Minibinder design against an Acinetobacter phage head morphogenesis domain-containing protein

The target was a phage head morphogenesis domain-containing protein from Acinetobacter.

Target sequence: MSLGITPSPEMEKEELKVIDTFIKTYVKKLQEYESFNHSKAKEVTKLLKENLEPFERKDTKKLLNYGEPLTAQQKRDLEINTRLKVNTGFLSFINTESIDKTDLFAFITEAEFYARARAWSEREINRAKKFKSTLRLTVDKESCPNSISEDGTYTTKNAPLLPLPTCGNKCMCMYFTEVSF

Starting binder sequence: MKKYPFEFLIFLVEKGVADDVTVSDLFDPDSLPDAMKKLLGTEEAKKLEKKNTPEIMKKYYFGR

Here is the predicted structure of the unmutated complex.
Amino acid sequence: MSLGITPSPEMEKEELKVIDTFIKTYVKKLQEYESFNHSKAKEVTKLLKENLEPFERKDTKKLLNYGEPLTAQQKRDLEINTRLKVNTGFLSFINTESIDKTDLFAFITEAEFYARARAWSEREINRAKKFKSTLRLTVDKESCPNSISEDGTYTTKNAPLLPLPTCGNKCMCMYFTEVSF
Amino acid sequence: MKKYPFEFLIFLVEKGVADDVTVSDLFDPDSLPDAMKKLLGTEEAKKLEKKNTPEIMKKYYFGR
């Protein structure tokens, strides 16, 4: 259960756009990785569209859990660390010529963080436009140490989407739309 | 004039700190000031504000 309240029609429209932005951004970001099987972009899009729930954290667990777990023997035959949980469907999204035993999941995680930051920041900027208000950027010092100087208050005219160019590969910076009375 | 994250107000409605405030009230500019007064005037809202709302939302969205 994502919320213990009844969402407004406006909140529902926002959420559908958040999901759409997340999926489009995620798949576009995946295309930047040689390790991604680019012919599978549409299948990833469909899987996420069918499985992401409104008002839930946007994650890509359904990609990781797609298909059946490989057996230990199957992993040995493919020279995959047998300690890794790898499913057949997930492996189909990997370019087998580019498999790095130590980085099998890294690009999936990086794209997930990128897409969350994009979708969240877009929603907050749009809210701030509607309320004619400002945005408070909270920079995450651990994930984005090179963005610390950007922490502060922004207008809708000068607030870039997140991640910033100086952010890390697992950006956890956030805008918050400010209101007062 | 003190500023509040709009997301904090949604969180307060979710927690039920004021029974007669809905999310629709927050998204209506004409209702928003009165909704804020009702939510932020409660003792529970004051306690929740001290819990550092941005950090709570960071955990929800990023799992940290």

All structures and effects on binding described here were computed predictions, and none was measured.

The first candidate changed the binder's P to S at position 5 and E to Q at position 14. P5 had rested against the target's F176, and the binder's E14 against target L3 and I5. The pair outperformed the starting design in silico and became the parent sequence. S5 still met F176 and Q14 kept only I5, while binder S24 gained a hydrogen bond to target E10 and binder P29 reached target F131. These indirect gains may have helped, but neither substitution could be credited alone.

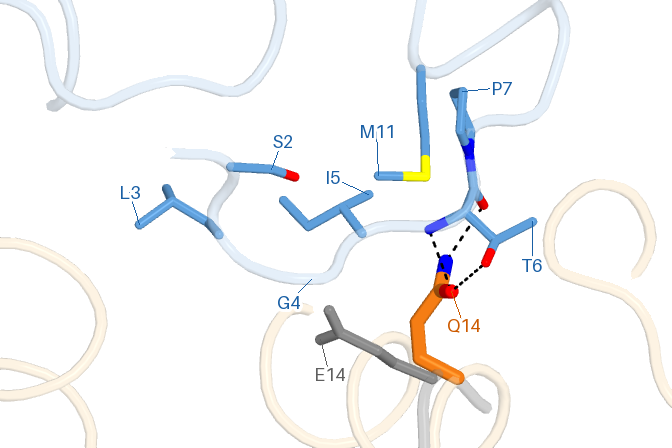
E to Q at binder position 14 near target L3, I5 and M11, with the old side chain gray, the new one orange and target residues blue. Throughout, dashed lines are the polar contacts of just the one model drawn; the description keeps to bonds found in a majority of the models.

Next came F to L at position 6 and M to G at position 36. F6 had touched target R127, F131, T177 and V179, and M36 had covered V179, S180 and F181. Predicted binding was essentially unchanged, so the parent sequence stayed. L6 kept F131 and the backbone hydrogen bond to T177, while G36 hardly reached the target. New packing of binder Y4 and L9 on F181 may have offset the losses.

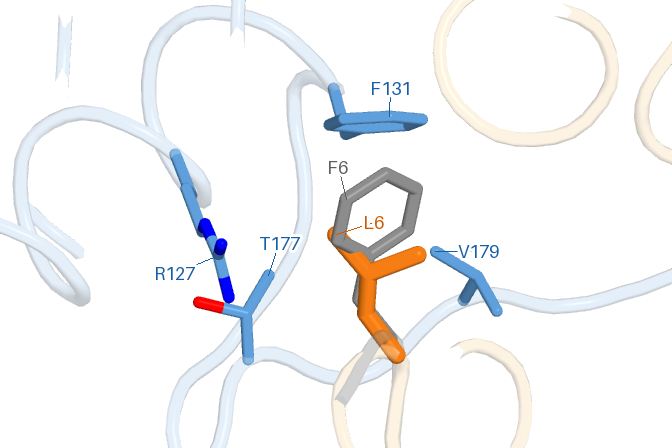
F to L at binder position 6, with target R127, F131, T177 and V179.

Another candidate combined M to A at position 1, in a loop touching target S180, with F to R at position 27, where the ring lay across target E10, M11 and E14. It underperformed by a wide margin in silico. A1 made little contact. R27 formed salt bridges with target E10 and E14, but lost M11 and brought positive charge near target R127 and K130, which probably made it a poor replacement for the ring.

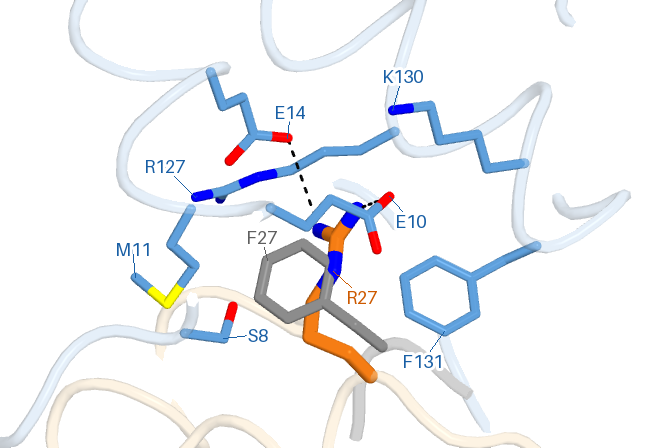
F to R at binder position 27, with target E10, M11, E14, R127 and K130.

F to V at position 27 was then paired with K to M at position 37. The former residues had contacted the target's E10, M11 and E14 patch and its F181, respectively. This was predicted to impair binding severely. M37 stayed on F181, whereas V27 lost target E14 despite gaining a backbone hydrogen bond to K130. Valine was probably too small to span the patch.

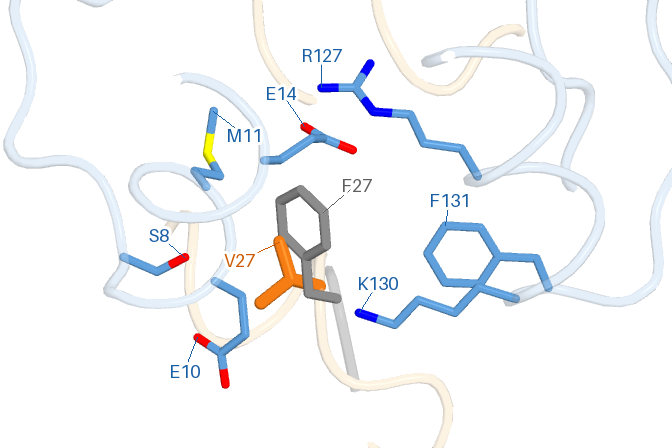
F to V at binder position 27, with target E10, M11, E14 and K130.

In the binder's opening loop, a candidate carried K to L at position 3 and S to H at position 5. K3 had made a salt bridge with target E178 and a hydrogen bond to T134, and S5 had touched F176. In silico it was level with the parent sequence, which was retained. L3 still lay against E178 and H5 against F176, suggesting that the lysine's polar bonds were dispensable in this pairing.

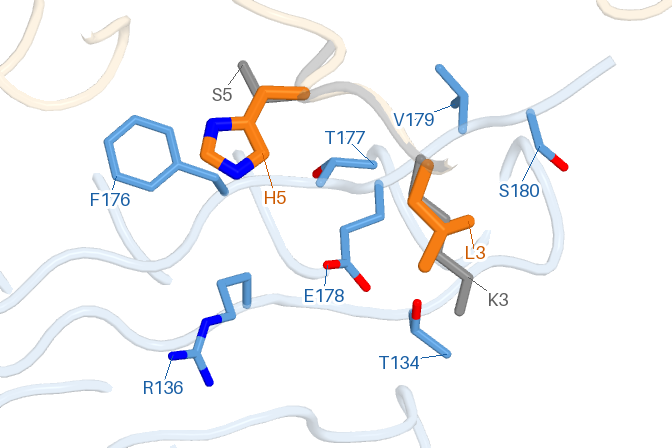
K to L at binder position 3 and S to H at position 5, with target T134, F176 and E178.

F to L at position 27 came with K to M at position 58. F27 had covered target E10, M11 and E14, while K58 had paired with target D140 and lain along M172 and M174. The candidate heavily underperformed in silico. M58 kept that packing and added T138, but could not form the salt bridge. L27, like valine, fell short of target E14, hinting that greasiness alone could not replace an aromatic ring.

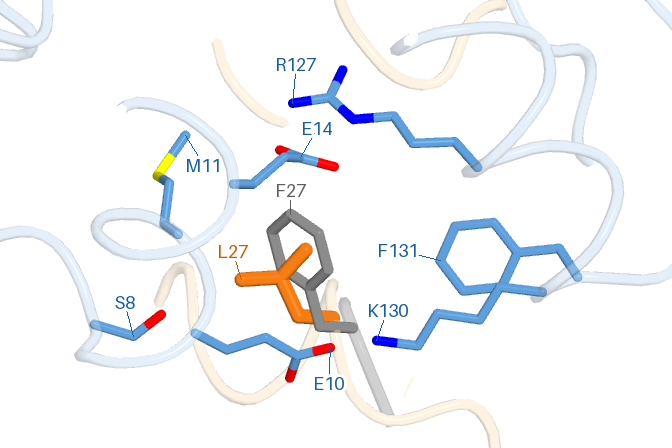
F to L at binder position 27, with target E10, M11, E14 and K130.

The following substitutions were E to A at position 7 and Y to E at position 61. E7 had formed salt bridges with target R123 and R127, though it sat near the like-charged E124, and Y61 had leaned on target W120. Together they were predicted to impair binding greatly, and the binder shifted on the target. A7 touched F176, while E61 only grazed W120 and M174. Losing the salt bridges, the aromatic contact or both could have been responsible.

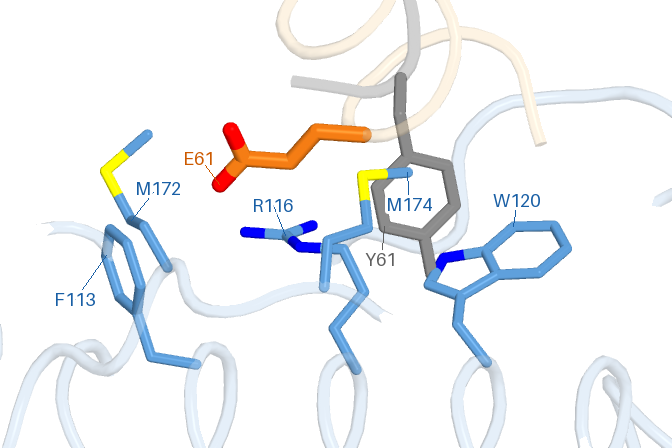
Y to E at binder position 61, with target R116, W120 and M174.

Q to H at position 14 and Y to F at position 61 altered residues that had contacted target I5 and W120, respectively. No clear change in binding was predicted, and neither was carried forward. H14 added target M11 to its I5 contact, and F61 remained on W120. The ring at position 61 therefore seemed to matter more than its hydroxyl.

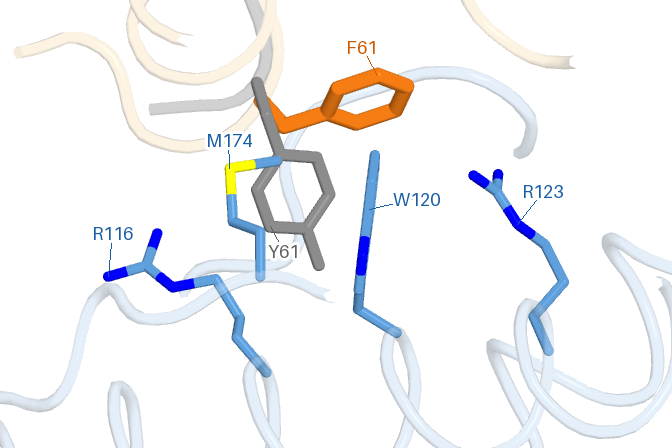
Y to F at binder position 61, with target W120, R123 and M174.

One candidate joined S to V at position 5, beside target F176, with L to Q at position 26, where leucine had only brushed target F131. It underperformed drastically in silico, and no reliable binding arrangement emerged. The earlier contacts did not explain this. Glutamine might have disturbed the binder's own packing, or branched valine its loop, but both ideas were speculative.

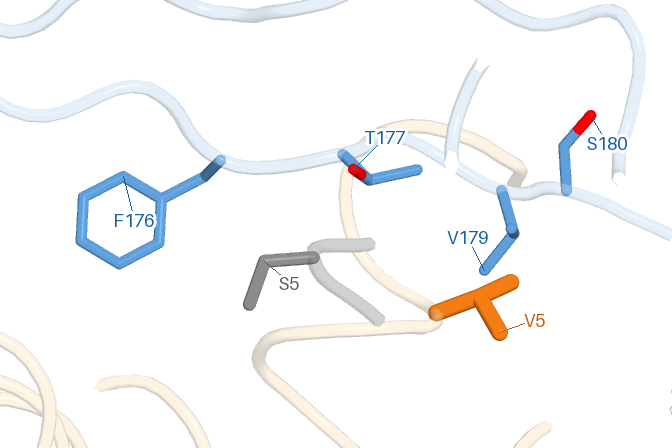
S to V at binder position 5, laid onto the earlier design's pose, with target F176, T177 and V179.

Two arginines were introduced next, S to R at position 24 and K to R at position 58. S24 had hydrogen-bonded to target E10, and K58 had bridged to D140 alongside M172 and M174. The result matched the parent sequence in silico and was not kept. R24 exchanged its hydrogen bond for packing on target P9. R58 preserved the salt bridge and added hydrogen bonds to the backbone of T138 and M172, so gains and losses may have cancelled.

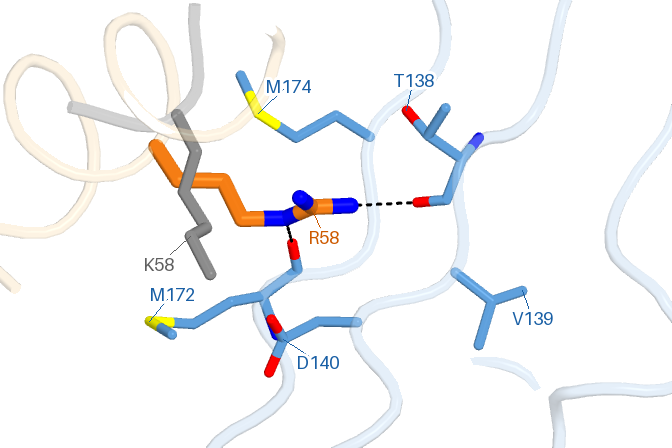
K to R at binder position 58, with target T138, D140, M172 and M174.

V to I at position 23 accompanied F to K at position 27. V23 had sat against target S8 and M11, next to the patch covered by F27. A large impairment of binding was predicted. I23 kept both contacts, but K27 made only glancing contact with target E10 and F131. Loss of the ring was the likelier cause, in line with the earlier substitutions there.

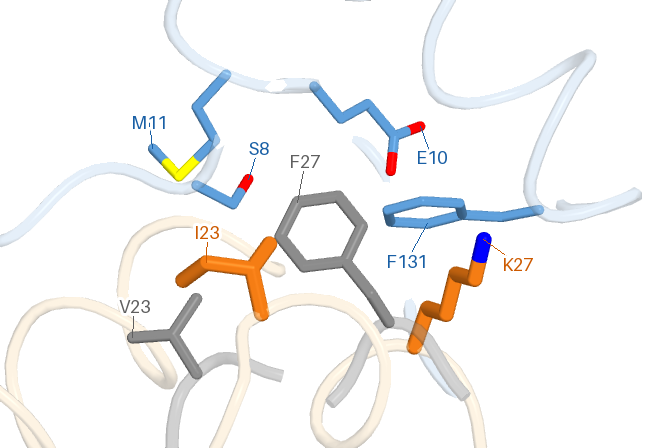
F to K at binder position 27 and V to I at position 23, with the old binder laid onto the new pose beside target S8, E10, M11 and F131.

A further candidate had Y to Q at position 4 and F to L at position 6. Both residues had made backbone-to-backbone hydrogen bonds, to target V179 and T177 respectively, and F6 had also packed against R127, F131, T177 and V179. It underperformed the parent sequence in silico. Both bonds survived, but L6 packed only on R127 and F131, and binder K3 lost its hydrogen bond to T134 and its packing on E178. Since leucine had been tolerated alongside G36, the cost may have come from Q4 or from the combination.

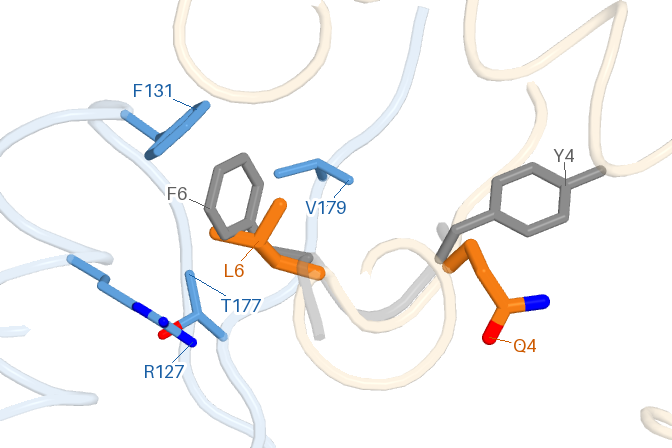
F to L at binder position 6 and Y to Q at position 4, with target R127, F131, T177 and V179.

F to Y at position 27 was tried with K to Q at position 58. Here F27 had again been lying on target E10, M11 and E14, and K58 had held D140, M172 and M174. The pair was predicted to improve binding and became the parent sequence. Y27 kept the ring's packing and added hydrogen bonds to target E14 and R127, plus one from its backbone to K130. Q58 gave up the salt bridge but hydrogen-bonded to the backbone of T138 and M172 and reached F176. Tyrosine plausibly suited a greasy patch with a charged rim, although the two contributions could not be separated.

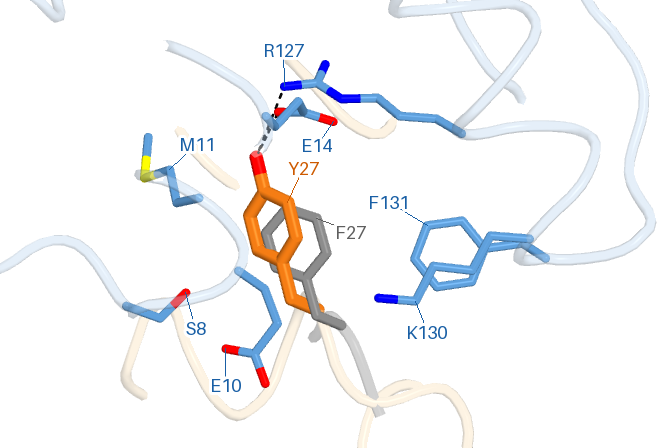
F to Y at binder position 27, with target E10, M11, E14, R127 and K130.

The next candidate carried V to E at position 23 and F to L at position 62. V23 had touched target I5 and M11, and F62 had nestled among F113, W120, M172 and M174. In silico, it underperformed the new parent sequence. E23 hydrogen-bonded to target S8 but left I5, and L62 kept only the two methionines. Reduced hydrophobic contact at either site could have explained the decline.

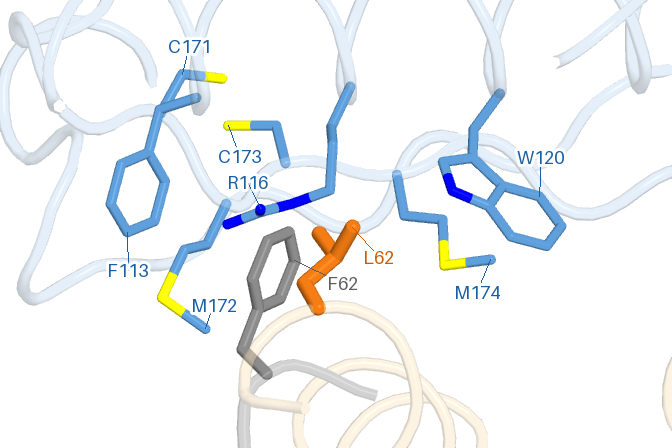
F to L at binder position 62, with target F113, W120, M172 and M174.

Y to Q at position 27 was combined with R to K at position 64. Y27 had supplied both packing and hydrogen bonds around target E14, and R64 had formed salt bridges with target D140 and E142 while touching M172. These substitutions were predicted to impair binding. K64 preserved those contacts, whereas Q27 kept only E10 and K130. Hydrogen bonding without a ring was apparently insufficient.

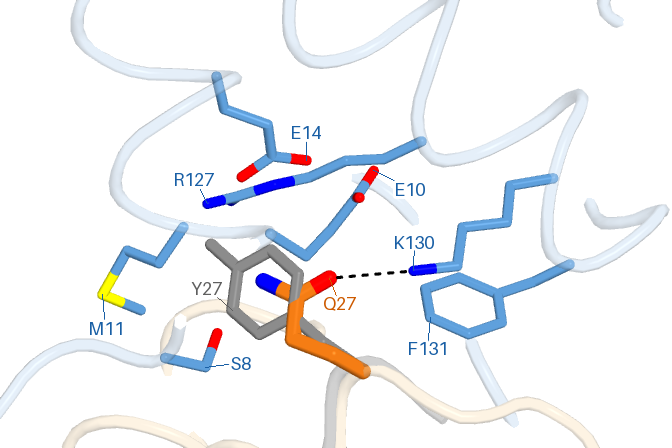
Y to Q at binder position 27, with target E10, M11, E14, R127 and K130.

K to I at position 37 and Y to D at position 61 followed. K37 had rested on target F181, while Y61 had hydrogen-bonded to W120 and packed on it and M174. The candidate underperformed in silico. I37 retained F181, but D61 scarcely met W120, and binder R64 lost both salt bridges. As with glutamate, an acidic side chain seemed a poor partner for the target's tryptophan.

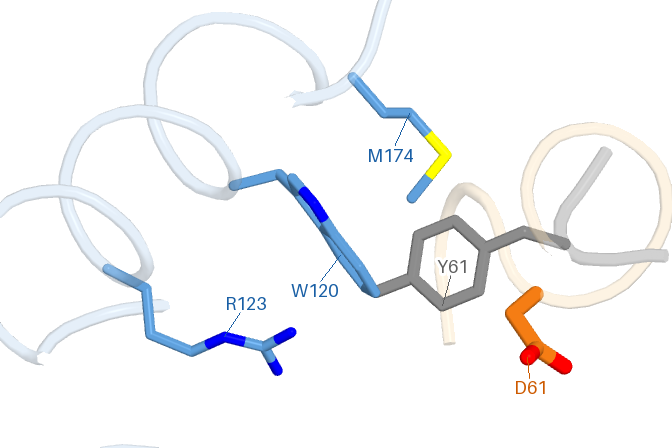
Y to D at binder position 61, with target W120, R123 and M174.

M to G at position 36 returned, now with F to W at position 62. M36 had covered target V179, S180 and F181, and F62 had contacted F113, W120, M172 and M174. This combination outperformed the parent sequence in silico and replaced it. W62 packed against F113, R116, M172 and M174 and hydrogen-bonded to the M172 backbone. G36 made little contact, while binder L9 again moved onto F181. The larger ring and its NH donor were a plausible source of the gain, though glycine may have contributed.

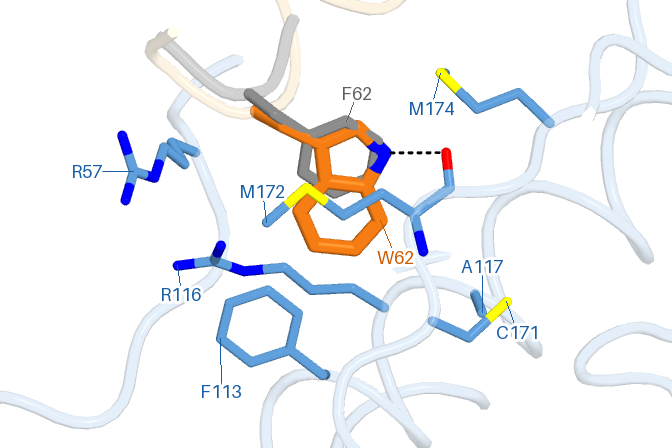
F to W at binder position 62, with target F113, R116, M172 and M174.

Another candidate changed K to L at position 2, which had only skimmed target V179, S180 and F181, and V to I at position 23, which had contacted I5 and M11. It was predicted to impair binding and was dropped. L2 remained marginal, I23 added target S8, and binder K3 lost its packing on E178. These small changes did not clearly explain the result.

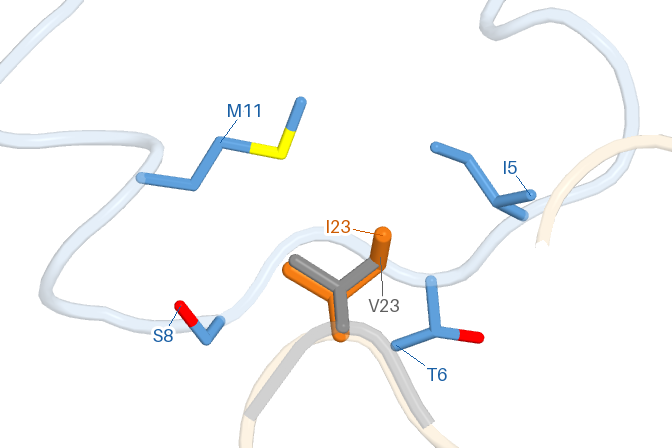
V to I at binder position 23, with target I5, S8 and M11.

The best design overall was the candidate that introduced G36 and W62, and it also inherited S5, Q14, Y27 and Q58. It far outperformed the starting design in silico, with a confidently predicted interface.

Final binder sequence: MKKYSFEFLIFLVQKGVADDVTVSDLYDPDSLPDAGKKLLGTEEAKKLEKKNTPEIMQKYYWGR

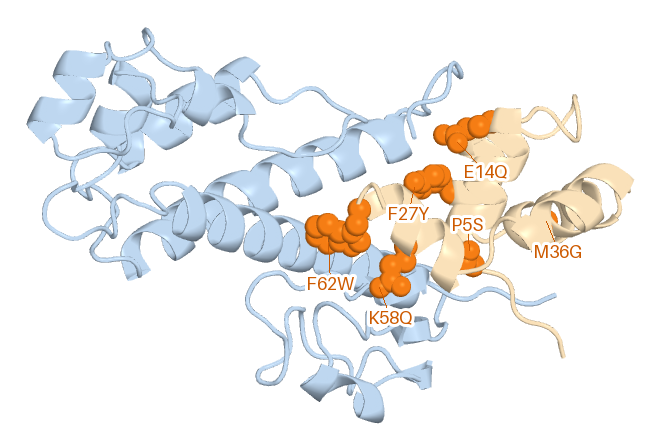
The whole final complex, with the target pale blue, the binder pale orange and side chains that differ from the start as orange spheres.

The predictions favored aromatic side chains at three binder positions, although substitutions were always tested in pairs. Position 27 did best with tyrosine, spanning target E10, M11 and E14 and hydrogen-bonding to E14 and R127. Position 61 accepted tyrosine or phenylalanine against target W120, and position 62 did best with tryptophan among target F113, R116, M172 and M174. Glutamine at position 58 suited the target backbone at T138 and M172, with no salt bridge needed. The best design also kept backbone pairing from binder positions 4 and 6 to target V179 and T177, salt bridges from binder E7 to target R123 and R127, and a small hydrophobic valine at position 23. The predictions argued against aliphatic, basic or amide side chains at position 27, acids at 61, a smaller side chain at 62, and valine at 5 together with glutamine at 26.